# Substitutions in a minibinder against a bacterial DUF4160 protein

The starting design is an 86-residue helical minibinder that lays its third helix across the strands of its target, a bacterial DUF4160 domain-containing protein. Everything said here about structure and binding comes from computed predictions, with nothing measured.

Target sequence: MPTVLQVGPYSFIFFSSDRGEPPHIHVKRDKQIAKFWLDPVSLEKNRGFKEHELNQIDRLVAEH

Starting design: SNLSSEERVELARILSRIYRALMRRHFRARRRGRRGEGEARMLARHISIIERALTVLARKSPRARRIFAEAEFNALEEEAEEEAEQ

Backbone model:
């Protein structure tokens, strides 16, 4: 089951086990969901977030 | 298991449909609070078994890995949509 971390309006969702993929997270707000790789930080998939929101999320992911 | 490449992909598709259904039920049970706690725990155990099987397939097959990753993403998208409707 995933671990959830709330950062401002965003929920960061982590699955603890290796799923056969490089390190990644999911980010959720309202109906929007996105997947980011962590090394390096980059957007993999976006459903509904606008560009300015993705830029904000990118900065938040990079801070961690 | 010595499944063929195509058999691994088909099994990943089957398990991913089950995974999404169980995740949907799990999230709905959790939204019922204490009334849904027993069901949520049961579903979490079933989901864990499915996740482990899908992970094994994902390590052996790039196509299975993509199928599982998509199922995971779509399950979270469905939860986000259902929460927003509440």
């Amino acid at each position: 089951m995933p671990t959830v971390l709330q950062v401002g309006p965003y929920s960061f969702i982590f699955f603890s086990s290796d799923r056969g993929e490089p390190p990644h997270i999911h980010v959720k707000r309202d109906k929007q969901i996105a997947k980011f790789w962590l090394d390096p930080v980059s957007l993999e998939k976006n459903r509904g977030f606008k560009e300015h929101e993705l830029n904000q999320i990118d900065r938040l992911v990079a801070e961690h | 298991s010595n499944l063929s490449s195509e058999e691994r992909v088909e099994l990943a598709r089957i398990l991913s449909r089950i995974y999404r259904a169980l995740m949907r039920r799990h999230f709905r049970a959790r939204r019922r609070g204490r009334r849904g706690e027993g069901e949520a725990r049961m579903l979490a155990r079933h989901i864990s078994i499915i996740e482990r099987a899908l992970t094994v397939l994902a390590r052996k097959s790039p196509r299975a890995r993509r199928i599982f990753a998509e199922a995971e993403f779509n399950a979270l998208e469905e939860e986000a949509e259902e929460e927003a409707e509440q």

On binder helix 3, Phe73 and Leu76 cover target His26 and Ile33, while Glu72, Glu77 and Glu83 form salt bridges with target Arg19, Arg47 and Lys28, respectively. Helix 2 meets the target loop carrying Asp18 and Arg19, and helices 1 and 2 both touch target Met1.

Each design is compared with the parent sequence, the best one so far. Residues belong to the binder unless marked as the target's.

## 1. p.His26Tyr, p.Thr55Glu, p.Phe73Ala

His26 on helix 1 touches target Met1, Thr55 on helix 2 meets target Arg19, and Phe73 spans target His26, Ile33, Ala34, Lys35, Lys45 and Arg47. The substitutions leave the predicted hold on the target looser than the parent sequence's. No reliable pose emerges. Losing the broad Phe73 ring is a plausible cause, though its effect is not isolated.

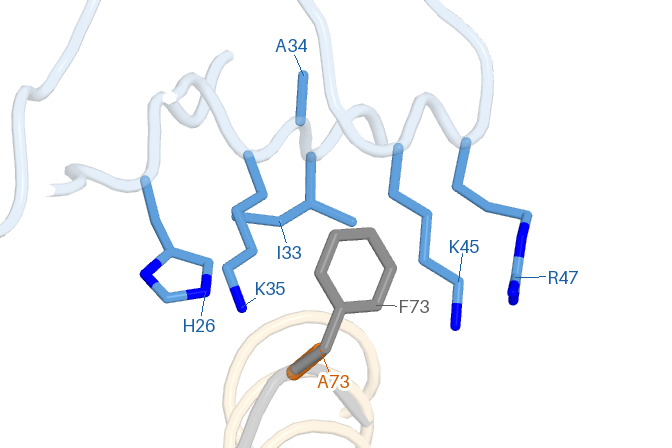
p.Phe73Ala is overlaid on the parent pose near target His26, Ile33 and Arg47, with the old side chain gray, the new one orange and target residues blue. Dashes in these pictures mark polar contacts in a single prediction; only those that persist from model to model count as bonds in the text.

## 2. p.Glu72Leu, p.Phe73Ser, p.Glu77Tyr

Flanking Phe73, Glu72 contacts target Phe15, Arg19 and His26, and Glu77 contacts target Ile33 and Arg47. Against the target, this variant is predicted to perform worse than the parent sequence. Its placement is uncertain, perhaps because it gives up charge pairing and the aromatic ring together.

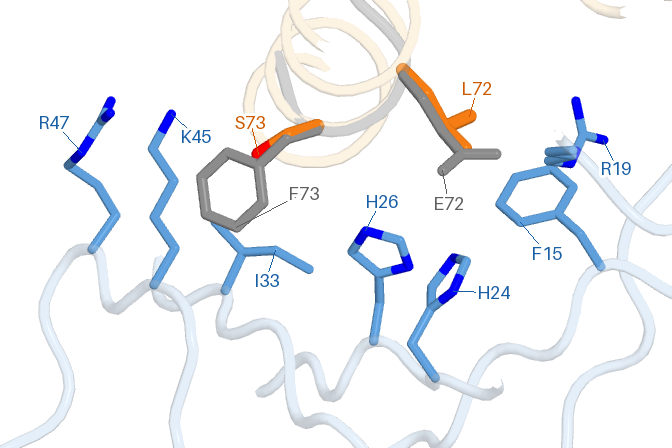
p.Phe73Ser and p.Glu72Leu are overlaid on the parent pose near target Phe15, Arg19, His26 and Ile33.

## 3. p.Thr55Glu, p.Arg65Ala, p.Leu76Ala

Thr55 rests against target Arg19, Arg65 on helix 3 against target Glu21, and Leu76 among target Ile13, Phe15, His26 and Ile33. As far as predicted binding goes, the combination is detrimental. The model finds no dependable arrangement. Alanine may be too small for the largely hydrophobic patch under Leu76, but the other substitutions could contribute.

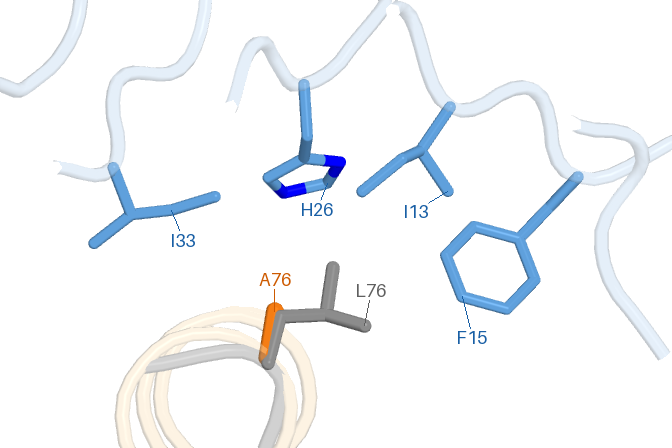
p.Leu76Ala is overlaid on the parent pose beside target Ile13, Phe15, His26 and Ile33.

## 4. p.Thr55Arg, p.Glu70Gln, p.Glu79Tyr

Thr55 touches target Arg19, while Glu70 and Glu79 on helix 3 only graze target Lys45 and Lys28, respectively. Predictions suggest these substitutions may render the binder less potent at binding than the parent sequence. With the pose unresolved, repulsion between Arg55 and target Arg19 is only one possible explanation.

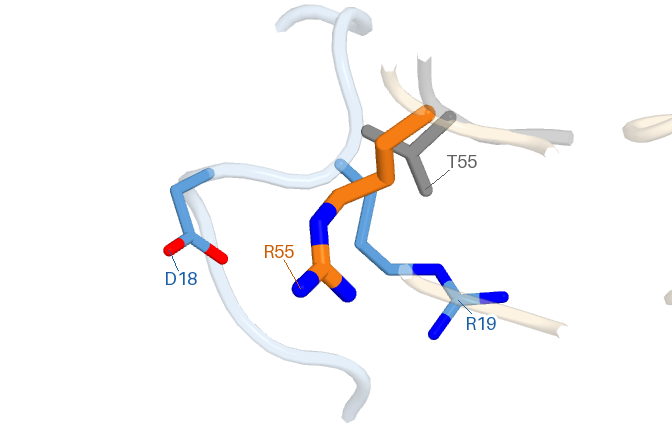
p.Thr55Arg is shown with target Asp18 and Arg19.

## 5. p.Glu81Asp

Glu81, late in helix 3, lies against target Lys31. Predicted binding goes up with this substitution, and the design becomes the parent sequence.

Asp81 forms a salt bridge with target Arg47, suggesting that the shorter side chain places its charge more usefully. Elsewhere, Met23 gains contact with target Pro2, while Glu72 leaves target His26 and Glu77 leaves target Ile33.

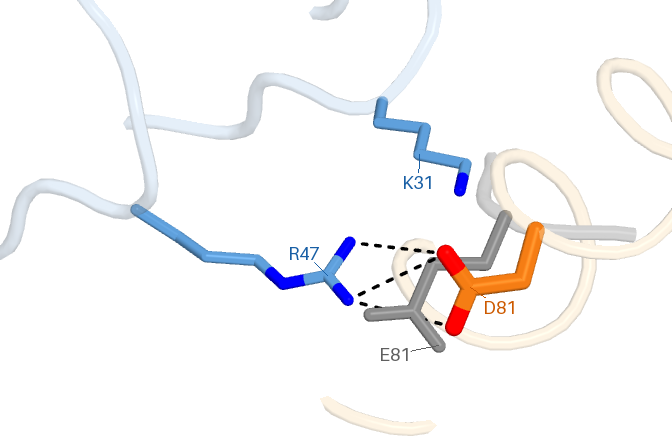
p.Glu81Asp is shown with target Lys31 and Arg47.

## 6. p.Glu51Arg

In the new parent sequence, Glu51 on helix 2 hydrogen-bonds to the backbone of target Met1. Reversing its charge leaves the modelled hold far looser. No trustworthy pose remains. Arginine probably forfeits that bond and puts an uncompensated positive charge near target Arg19.

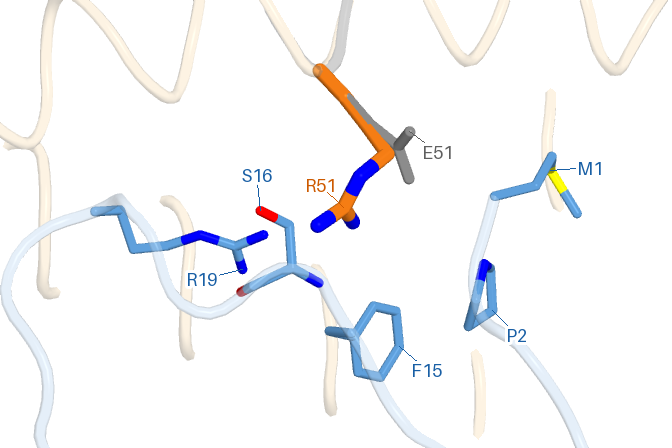
p.Glu51Arg is overlaid on the parent pose near target Met1, Phe15 and Arg19.

## 7. p.Glu51Arg, p.Ala58Glu, p.Phe73Trp

Glu51 bonds to target Met1, Ala58 on helix 2 just reaches target Arg19, and Phe73 covers the target's strands. The variant performs worse than the parent sequence in the predictions.

Arg51 lies on target Phe15, close to the like charge of target Arg19. Glu58 pairs with that arginine and hydrogen-bonds to the backbone of target Gly20, and Trp73 extends to target Asn46. However, Met23 and Ile47 lose their contacts with the target's N-terminus. That loss and the repulsion may outweigh the gains.

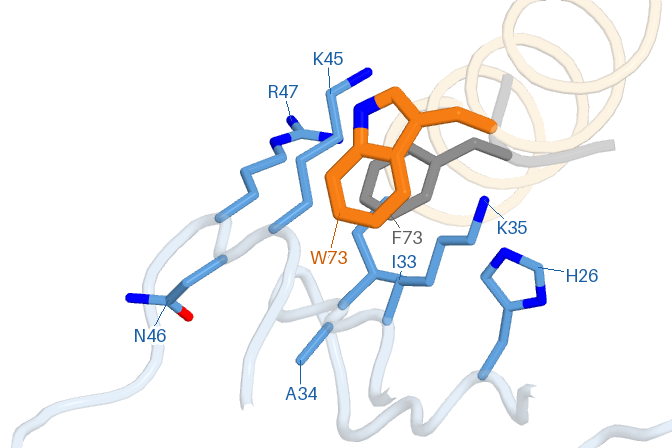
p.Phe73Trp is shown with target His26, Ile33, Lys35, Asn46 and Arg47.

## 8. p.Phe73Trp

Only Phe73 changes, at its site over target His26, Ile33 and the neighbouring strand residues. As far as computed binding goes, the substitution is neutral, and it is not carried forward.

Tryptophan touches the same target residues, so the site seems to accept either ring. New hydrogen bonds, from Ser48 to the target Met1 backbone and from Glu72 to target His24, bring no clear benefit.

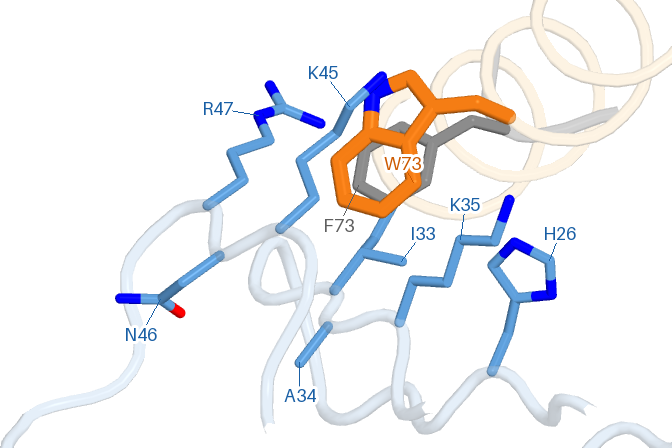
p.Phe73Trp is shown among target His26, Ile33, Ala34, Lys45 and Arg47.

## 9. p.Ile47Leu, p.Phe68His, p.Glu72Gln

Ile47 on helix 2 touches target Met1. On helix 3, Phe68 lies against target Arg19, which also pairs with Glu72. By prediction, these changes may make the binder less potent at binding than the parent sequence.

Leu47 still meets target Met1, but His68 has no stable partner and Gln72 retains only target Phe15. Releasing target Arg19 is the likely cost, though the contributions of ring and charge cannot be separated.

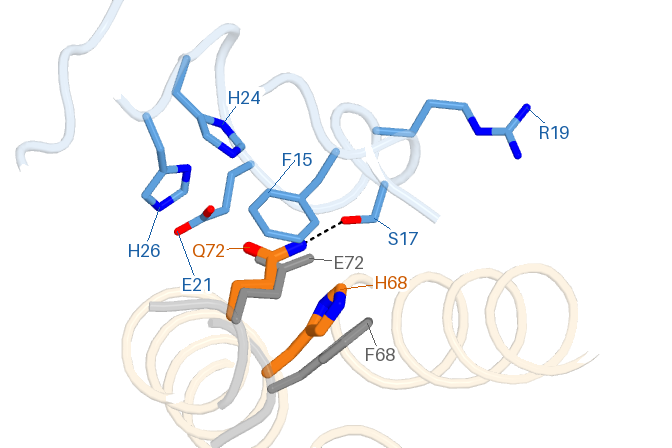
p.Glu72Gln and p.Phe68His are shown with target Phe15, Arg19 and Glu21.

## 10. p.Glu79Gln

Glu79 sits at the interface edge, brushing target Lys28. Predicted binding stays put, and the parent sequence is retained. Gln79 makes the same marginal contact, suggesting that charge matters little here.

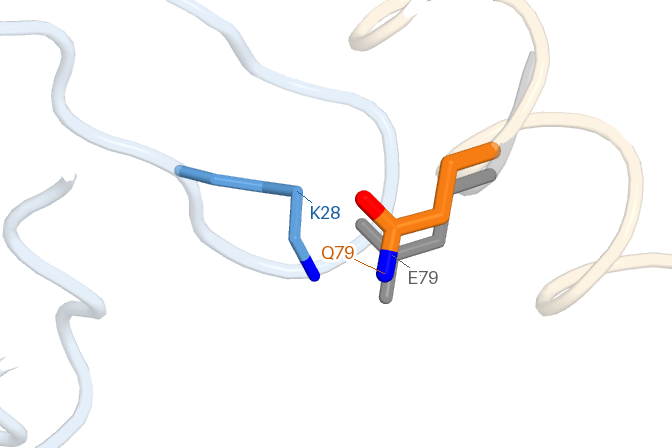
p.Glu79Gln is shown beside target Lys28.

## 11. p.His26Tyr, p.Ala44Trp, p.Glu77Ala

His26 and, on helix 2, Ala44 both touch target Met1, while Glu77 pairs with target Arg47. The substitutions leave the predicted hold tighter, and all three enter the parent sequence.

Tyr26 stays on target Met1, Trp44 covers target Met1, Pro2 and Phe15, and Ala77 hardly reaches the target. Met23 shifts from the target's N-terminus to target Phe15, and Ile47 loses target Met1. Burying more nonpolar surface under tryptophan could explain the gain, but this design alone cannot assign credit.

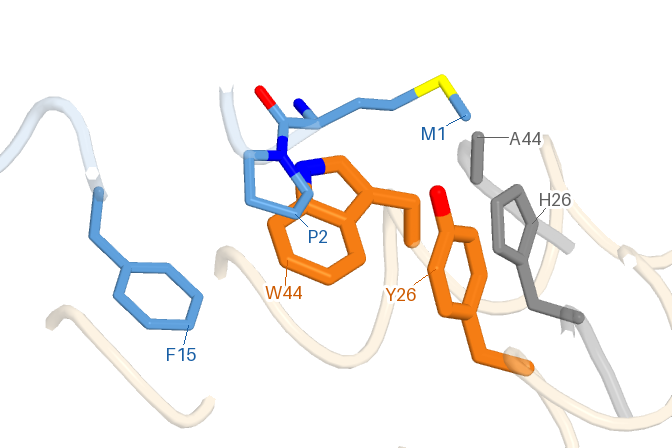
p.Ala44Trp and p.His26Tyr are shown with target Met1, Pro2 and Phe15.

## 12. p.Ala58Glu

Ala58 lightly contacts the target loop at Arg19 and Gly20. Against the target, the variant is expected to perform worse than the parent sequence.

Glu58 pairs with target Arg19, but the salt bridges from Glu51 to target Arg19 and from Arg59 to target Asp18 disappear. With Glu51 and Glu72 already around that arginine, another acid probably competes with them.

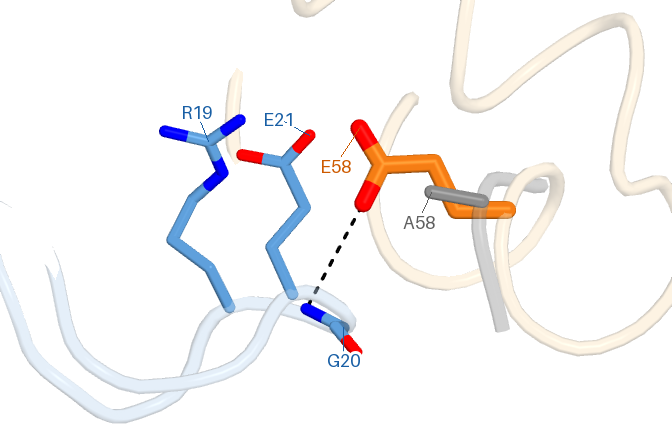
p.Ala58Glu is shown with target Arg19, Gly20 and Glu21.

## 13. p.Arg65Tyr

Arg65 lies along target Glu21. For predicted binding, the substitution is strongly detrimental.

Tyr65 only skims target Glu21, Lys35 and Trp37, and Glu72 loses its packing against target Arg19. A rigid ring may follow this loop less well than a flexible chain, although the contacts do not fully explain so large a drop.

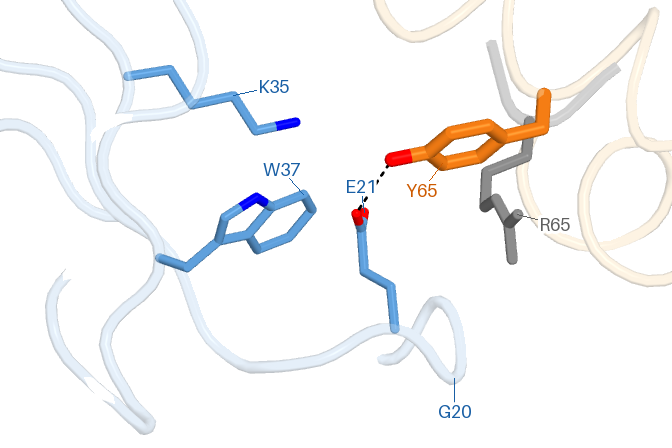
p.Arg65Tyr is shown with target Gly20, Glu21, Lys35 and Trp37.

## 14. p.Ala77Glu

Ala77, which scarcely meets target Ile33 and Arg47, returns to its starting identity. The computation suggests this may render the binder far less potent at binding than the parent sequence.

Glu77 regains its salt bridge with target Arg47, so the contacts do not explain the loss. Crowding of negative charge near Asp81, or the cost of stripping water from a carboxylate, might be responsible. The result suggests that p.Glu77Ala contributes to the gain in design 11.

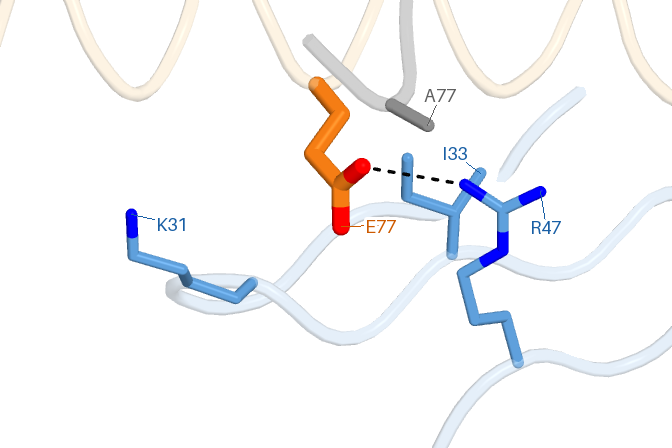
p.Ala77Glu is shown with target Lys31, Ile33 and Arg47.

## 15. p.Glu72Asp, p.Phe73Gly, p.Leu76His

Glu72, Phe73 and Leu76 surround target His26 and between them reach target Phe15, Arg19 and Ile33. Predicted binding goes down sharply, and the binder cannot be placed with confidence. The combination shortens an acid, swaps a ring for helix-weakening glycine and makes a hydrophobic position polar, probably dismantling the centre of the interface.

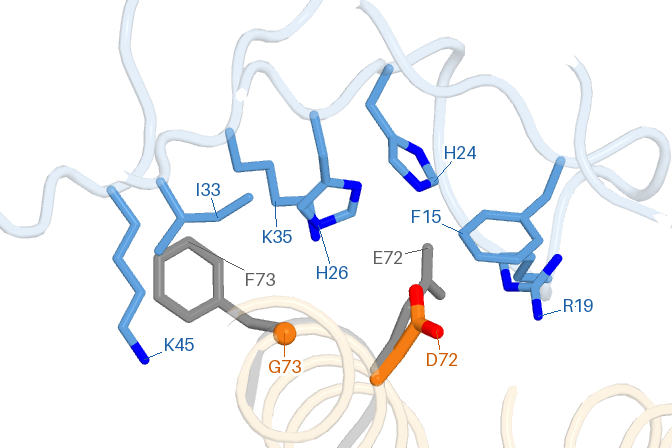
p.Phe73Gly and p.Glu72Asp are overlaid on the parent pose near target Phe15, Arg19, His26 and Ile33.

## 16. p.Phe73Trp

Phe73 still spans the target's strands around His26, Ile33 and Arg47. The substitution leaves the computed hold tighter, and Trp73 joins the parent sequence.

The larger ring keeps the old contacts and adds target Asn46. Glu72 gains hydrogen bonds to target His24 and His26, as does Tyr19 to target Arg19. Since the same substitution is neutral in design 8, its benefit appears to depend on the changes from design 11.

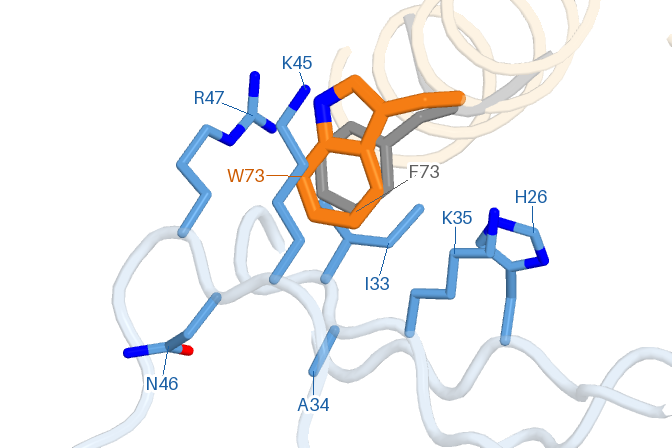
p.Phe73Trp is shown with target His26, Ile33, Lys45, Asn46 and Arg47.

## 17. p.Glu51Arg, p.Ala58Glu, p.Arg65Met

Glu51 pairs with target Arg19, Ala58 grazes target Arg19 and Gly20, and Arg65 touches target Glu21. Against the target, this variant is predicted to perform better than the parent sequence, and all three substitutions are kept.

Arg51 lies on target Phe15, still near the positive charge of target Arg19. Glu58 takes over the salt bridge and hydrogen-bonds to the target Gly20 backbone, while flexible Met65 fits against target Gly20 and Glu21. The hydrogen bonds from Tyr19 to target Arg19 and from Glu72 to target His26 are lost.

The changes at 51 and 58, each unfavorable alone, may together relocate an acid without crowding target Arg19. Yet the pair also occurs in design 7, so Met65 or the changes from design 11 probably matter too.

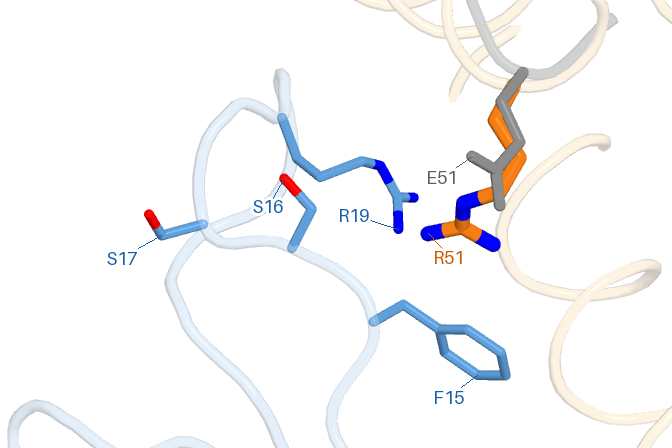
p.Glu51Arg is shown with target Phe15, Ser16, Ser17 and Arg19.

## The resulting binder

Design 17 is the best overall, with predicted binding far better than at the start. It carries p.His26Tyr, p.Ala44Trp, p.Glu51Arg, p.Ala58Glu, p.Arg65Met, p.Phe73Trp, p.Glu77Ala and p.Glu81Asp.

Final sequence: SNLSSEERVELARILSRIYRALMRRYFRARRRGRRGEGEARMLWRHISIIRRALTVLERKSPRAMRIFAEAEWNALAEEADEEAEQ

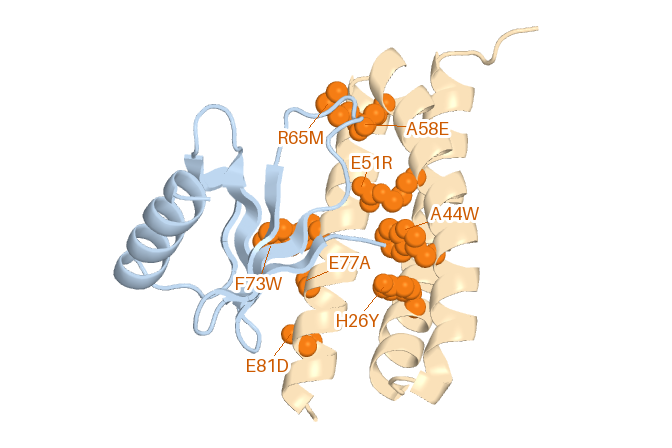
The final complex shows the target in pale blue and the binder in pale orange, with side chains that differ from the start as orange spheres.

## What this target wants from a binder

Over the target's strands, the predictions favor a large aromatic at binder position 73 and a hydrophobic residue such as leucine at 76. Near target Arg47, they prefer small alanine at 77 and short, acidic aspartate at 81. Tyr26 and Trp44, introduced together, supply aromatic cover for the target's N-terminus.

Around target Arg19, the favored arrangement keeps Thr55, Phe68 and Glu72, and combines Glu58 with Arg51 and a flexible methionine at 65.

The predictions argue against tyrosine at 65, restoring glutamate at 77, and changing the charge at 51 or 58 alone. Combinations that shrink position 73 or replace Glu72 or Leu76 also fare poorly. A new salt bridge does not by itself ensure better predicted binding, so each added charge is best judged alongside those already nearby.